# Mutating a minibinder against a Cohnella xylanilytica protein

The target is the large polyvalent protein associated domain-containing protein from Cohnella xylanilytica, possibly just one domain of it.

Target sequence: MARPDIIEEIERIKEKLHAPITELGQLLSSYVSEAHDSHQVAVARAYLDDVDDPDGAIGDGGIQTPIEPVIRHDSSATAAGFRQLFRTAVDQGVPLRMLEYRFSRSESGWAYSVTLETKDAYRKLAEEREAIDREIYEAMLQAAGEGWERIGFEQRKPGPPRLLAMRVLEGKRDRHEVPVTPELEKLLQRTDKLHSDYGRELIYPRWSLDKIRRGYEREANIYY

Starting binder: EIEYLDLFFDDDDDFDLDEYPAVYILDAHPDRDRITFQVLFIDKDGDKYLGFISRRRRRLLNRILDKAERDPDNPNKDFLRRIRRFLR

All structures and binding effects here are computed, not measured.

## Mutant 1: F9I, F52I

The starting binder is the first baseline. Its loop residue F9 lies against target R150, L164, M166 and R175, and strand residue F52 against target Y204 and Y223. With isoleucine at both, it is predicted to bind worse.

Of those neighbors, I9 keeps only M166 and R175, and I52 only Y204. The smaller, branched side chains probably cannot cover the surface the rings do.

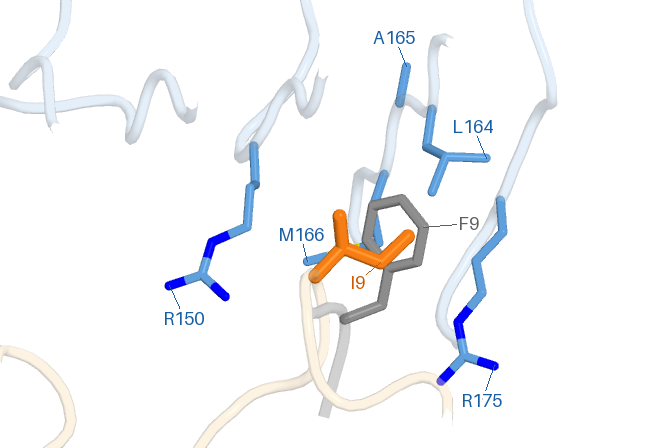
F9I near target R150, L164, M166 and R175, with the old side chain gray, the new one orange and target residues blue. Throughout, dashed lines are the polar contacts of just the one model drawn; the text counts only contacts that most of the models share.

## Mutant 2: R32G, I35R

Binder R32, in a loop, hydrogen-bonds through its backbone to target Y122, rests on A126 and pairs with E130. Strand residue I35 has no lasting target contact. Predicted binding is weaker.

G32 loses all of arginine's contacts, R35 only grazes target N221, and binder P30 loses its backbone bond to target R97. Glycine may loosen the loop, though R35 could also contribute.

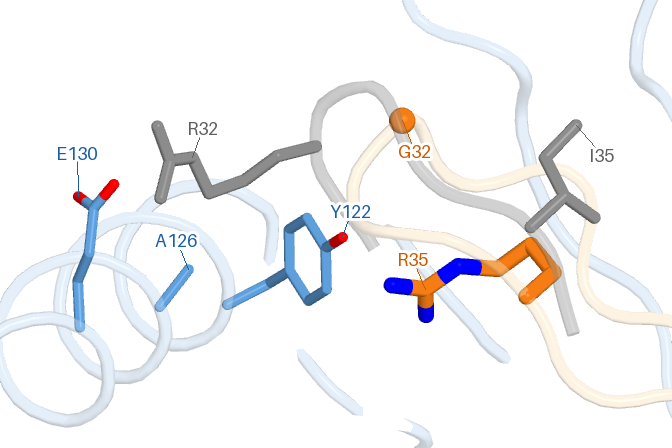
R32G and I35R with target Y122, A126 and E130.

## Mutant 3: H29I, F79W

In the binder's first strand, H29 touches target Y47, Y223 and Y224 and hydrogen-bonds to the Y224 backbone. F79, in the second helix, covers target G59 and D60. This pair is predicted to bind better and becomes the baseline.

I29 stays against Y47 and Y223 without the hydrogen bond, while W79 keeps the same partners. A nonpolar side chain may suit the tyrosine cluster, and a broader ring the exposed backbone at G59, but their effects cannot be separated.

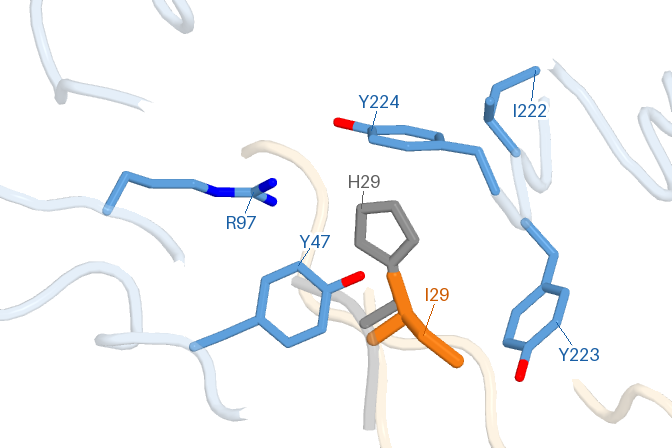
H29I among target Y47, Y223 and Y224.

## Mutant 4: Y4Q, F8W, R56Q, P75N

All four are binder loop positions. Y4 leans on target R156 and Y204, F8 lies across R150, I151, G152 and L164, R56 forms salt bridges with E217 and E219, and P75 skims I71 to H73. The mutant is predicted to bind much worse.

Q4 hydrogen-bonds to Y204 but leaves R156, W8 loses L164 and the backbone bond to R150, Q56 has no stable partner, and N75 still brushes H73. Disturbing the N-terminal loop while removing the charge at 56 probably explains the drop.

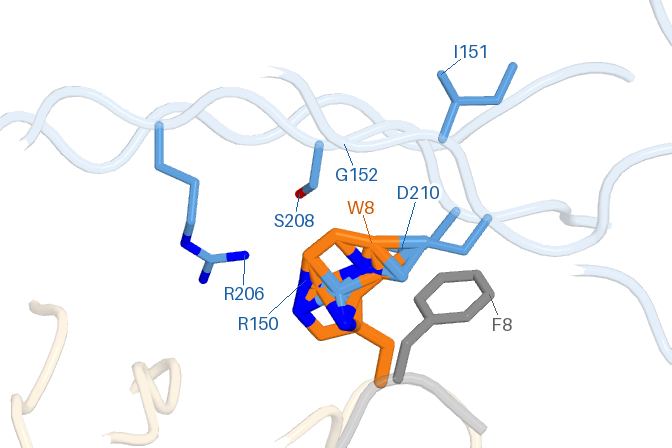
F8W beside target R150, I151 and G152, with the old binder overlaid on the new pose.

## Mutant 5: Y4E, F9H, L50Y

Binder Y4 sits against target R156 and Y204, and F9 against L164, M166 and R175. L50, in the third strand, makes no consistent contact. Here predicted binding is far weaker.

The binder shifts position. E4 bonds to target Y204 and R206 but approaches the like-charged E154, and Y50 reaches P66. H9 retains only a faint contact with R173, suggesting that polar histidine suits the L164/M166 patch poorly.

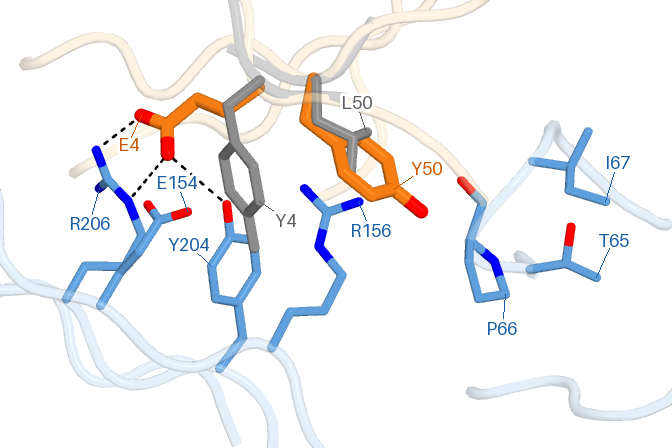
Y4E and L50Y with target P66, E154, Y204 and R206, the old binder overlaid on the new pose.

## Mutant 6: L40V, D78A

Binder strand residue L40 just reaches target P69, and helix residue D78 just reaches S76. Predicted binding is essentially unchanged, and the baseline stays.

Neither shorter replacement holds a target contact, so the original touches probably add little.

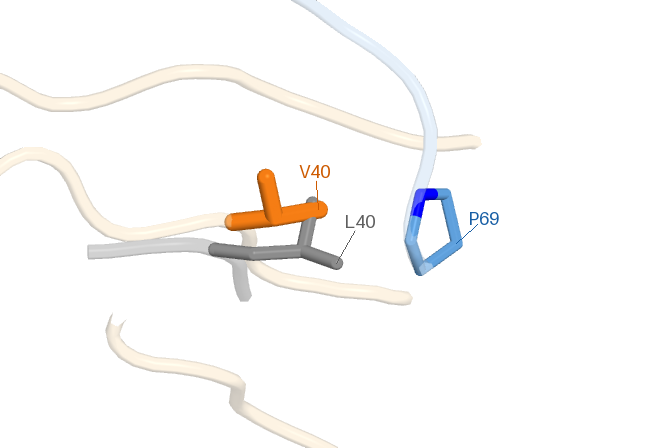
L40V next to target P69.

## Mutant 7: D14S, D31I, R56F, F86L

Binder D14 pairs with target R173, D31 with R129 and R56 with E217 and E219. D31 also hydrogen-bonds to target Y122, and F86, in the second helix, rests on I58. Together, the mutations give much weaker predicted binding.

The complex cannot be modelled reliably, so the new contacts are unknown. Removing complementary charges at several separate sites is a plausible cause.

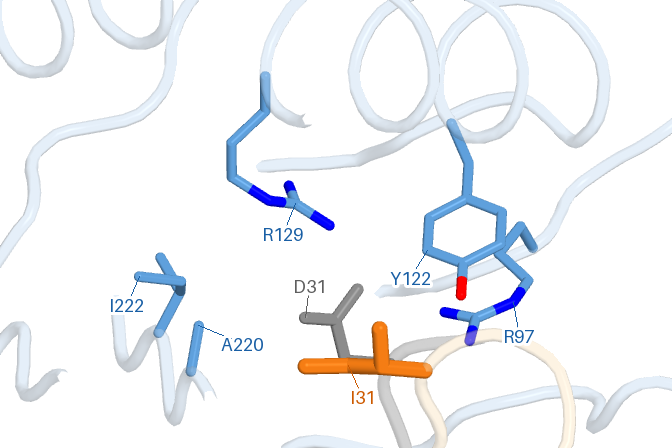
D31I with target R97, Y122 and R129.

## Mutant 8: R56N, R57K

In the binder loop after the third strand, R56 bridges target E217 and E219, while R57 sits near the like-charged target R150. This version is predicted to bind worse.

N56 hardly reaches E219, and K57 makes no regular contact. Since position 57 stays positive, the likelier cause is that short, neutral asparagine cannot replace the salt bridges.

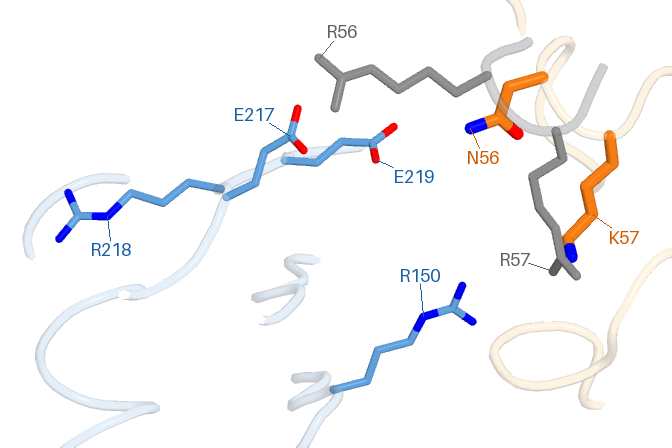
R56N and R57K with target R150, E217 and E219.

## Mutant 9: F9T, R56H, D78L

Binder F9 covers target L164, M166 and R175, R56 engages E217 and E219, and D78 grazes S76. Predicted binding comes out weaker than the baseline's.

T9 loses L164, and binder D10 and D11 lose their bonds to target R150. H56 offers only a hydrogen bond to E219, while L78 still grazes S76. Both 9 and 56 seem to need more reach, and histidine is also mostly uncharged.

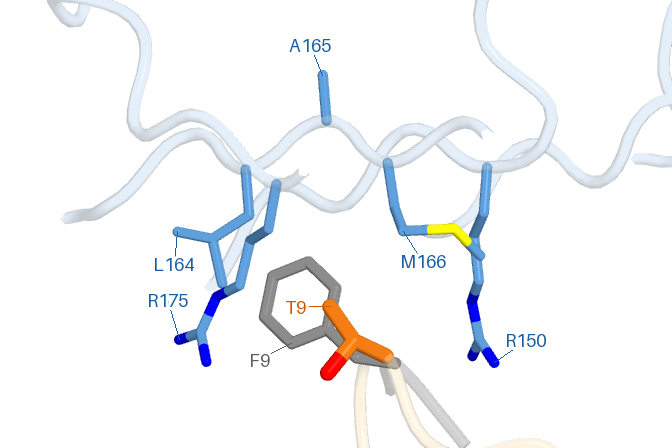
F9T facing target L164, M166 and R175.

## Mutant 10: I29F, R56E, W79F

Binder I29 touches target Y47 and Y223, R56 pairs with E217 and E219, and W79 lies over G59 and D60. The combination is predicted to bind worse.

F29 adds contacts with target I222 and Y224, but F79 loses D60, and E56 puts a negative charge beside E219. That charge reversal is the leading suspect, though it is not tested alone.

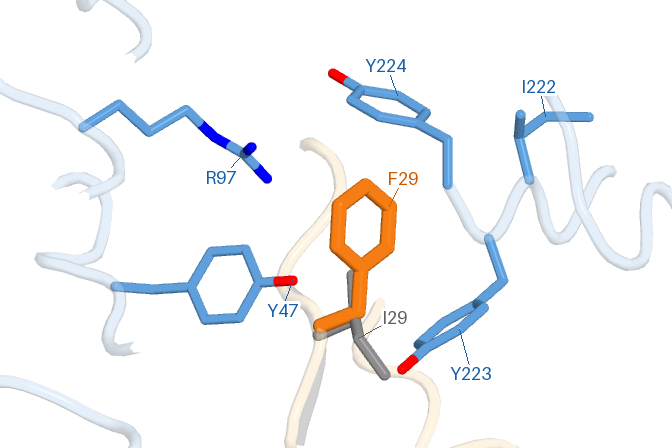
I29F among target Y47, I222, Y223 and Y224.

## Mutant 11: F8E, A28F, Q38L, F86Y

Binder F8 spans target R150 to G152 and L164. In the strands, A28 lightly contacts target Y47 and I58, and Q38 hydrogen-bonds to Y223. Binder F86 rests on I58. The result is weaker predicted binding.

E8 gains a salt bridge to target R206 but leaves I151, G152 and L164 and nears E154. F28 meets I58 as Y86 mostly withdraws from it, and L38 touches Y223 without bonding. Lost nonpolar contact at position 8 may outweigh the new charge pair.

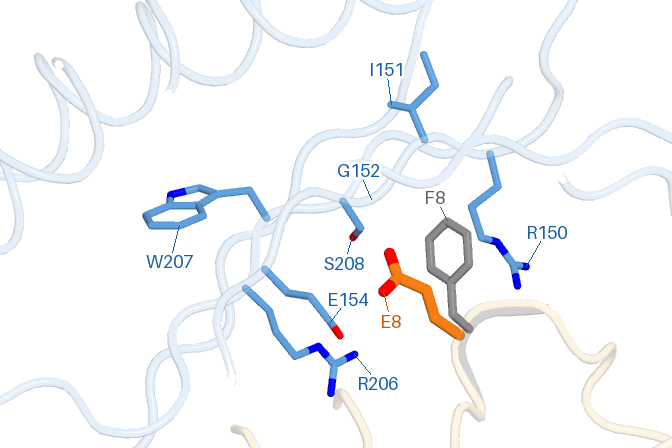
F8E with target R150, I151, E154 and R206.

## Mutant 12: F15L, R32L, R34N, F86R

Binder loop residue F15 has no persistent target contact. R32 engages target Y122, A126 and E130, strand residue R34 lies along E219 and bonds to the A220 backbone, and F86 touches I58. Predicted binding is stronger, so all four mutations carry forward.

L15 remains uninvolved. L32 keeps the backbone bond to Y122 and rests on A126 and R129, so the E130 salt bridge appears dispensable. N34 hydrogen-bonds to E219, and R86 keeps I58 while bonding to the target backbone at D55. Any of these could contribute.

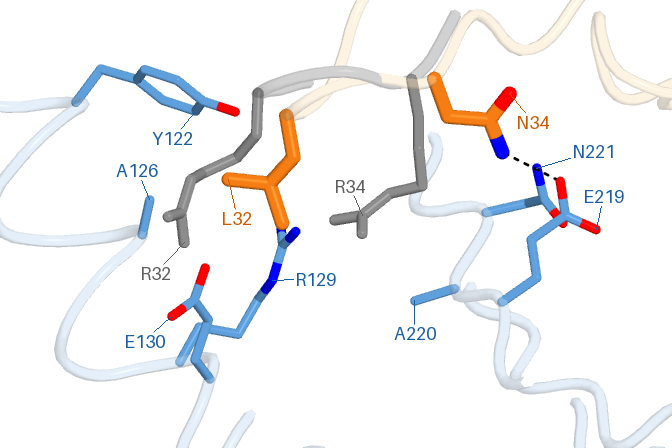
R32L and R34N with target Y122, A126, R129 and E219.

## Mutant 13: Q38K, L50I, R58K

Binder Q38 touches and hydrogen-bonds to target Y223, L50 skims P66, and R58, in the first helix, has no regular partner. This mutant is predicted to bind better and takes over as the baseline.

K38 lies on Y223 without the hydrogen bond, I50 and K58 behave like their predecessors, and binder T36 gains packing against target N221. These small changes do not clearly explain the gain.

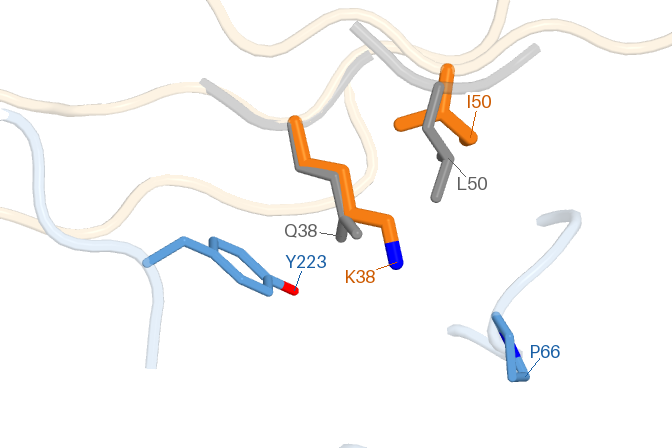
Q38K and L50I with target Y223 and P66.

## Mutant 14: I29F, R56S, N76V

Binder I29 now nestles among target R45, Y47, Y223 and Y224. R56 still bridges E217 and E219, and loop residue N76 brushes H73 and S75. With these mutations, the binder is predicted to bind worse.

F29 makes only glancing contacts, and binder D27 loses its hold on target Y223. S56 scarcely reaches E217, and V76 stays peripheral. The lost salt bridges are again a likely cause. Phenylalanine may also fit poorly, but it is only ever tested alongside the loss of R56.

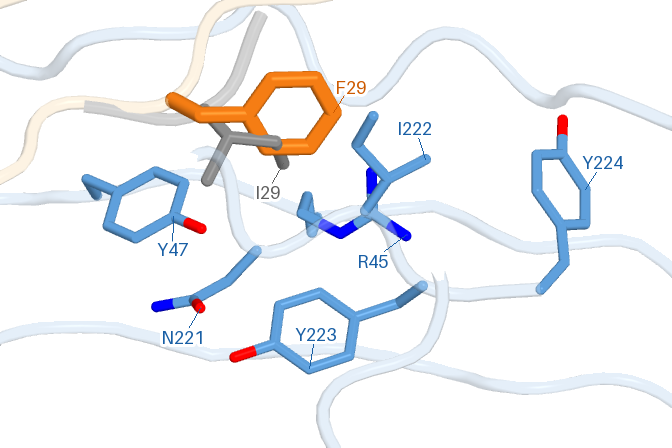
I29F with target R45, Y47, N221 and Y223.

## Mutant 15: N34L, T36V

Along the binder's second strand, N34 hydrogen-bonds to target E219 and T36 to N221. Predicted binding is weaker for this pair.

L34 and V36 touch the same partners but cannot hydrogen-bond through their side chains. Threonine and valine are similar in shape, so this polar stretch of target strand probably needs bonding partners more than nonpolar cover.

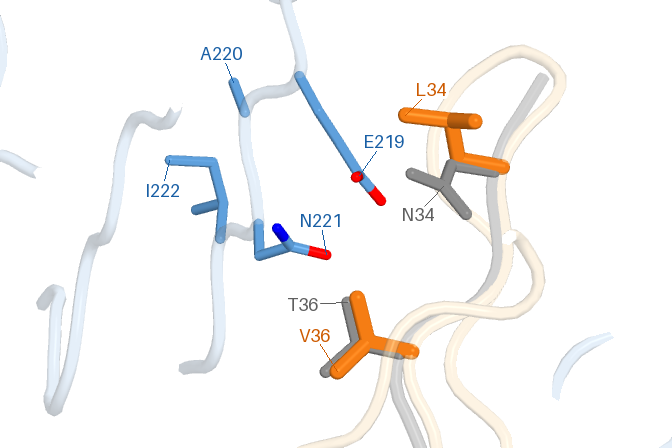
N34L and T36V beside target E219 and N221.

## What the predictions favor

The best design is mutant 13, which also carries the mutations of mutants 3 and 12. It is predicted to bind far better than the starting binder.

Final binder: EIEYLDLFFDDDDDLDLDEYPAVYILDAIPDLDNITFKVLFIDKDGDKYIGFISRRRKRLLNRILDKAERDPDNPNKDWLRRIRRRLR

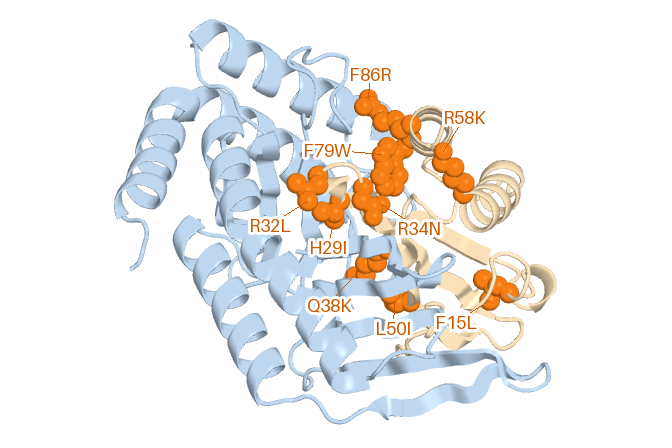
The final complex, with the target pale blue, the binder pale orange and side chains that differ from the start as orange spheres.

Every mutant combines mutations, so preferences at single positions are inferences. The most consistent is arginine at binder position 56, long and positive enough to engage target E217 and E219. Every mutant replacing it has weaker predicted binding.

In the binder's N-terminal loop, the predictions favor tyrosine at 4 against target R156, and phenylalanine at 8 and 9 over the surface running from R150 to G152 and L164 to M166. Binder D10, D11 and D14 complement target R173 and R175 alongside.

In the strands, they favor binder I29 among target Y47, Y223 and Y224, with K38 and F52 also on Y223. Binder D27 and D31 answer target R45 and R129, and the small polar N34 and T36 bond to E219 and N221. Binder W79 and R86 cover the target loop from G56 to D60.

The changes to avoid are smaller or more polar residues in place of the rings at binder positions 8 and 9, a bulkier ring at 8, glycine at 32, nonpolar residues at both 34 and 36, and any loss of positive charge at 56.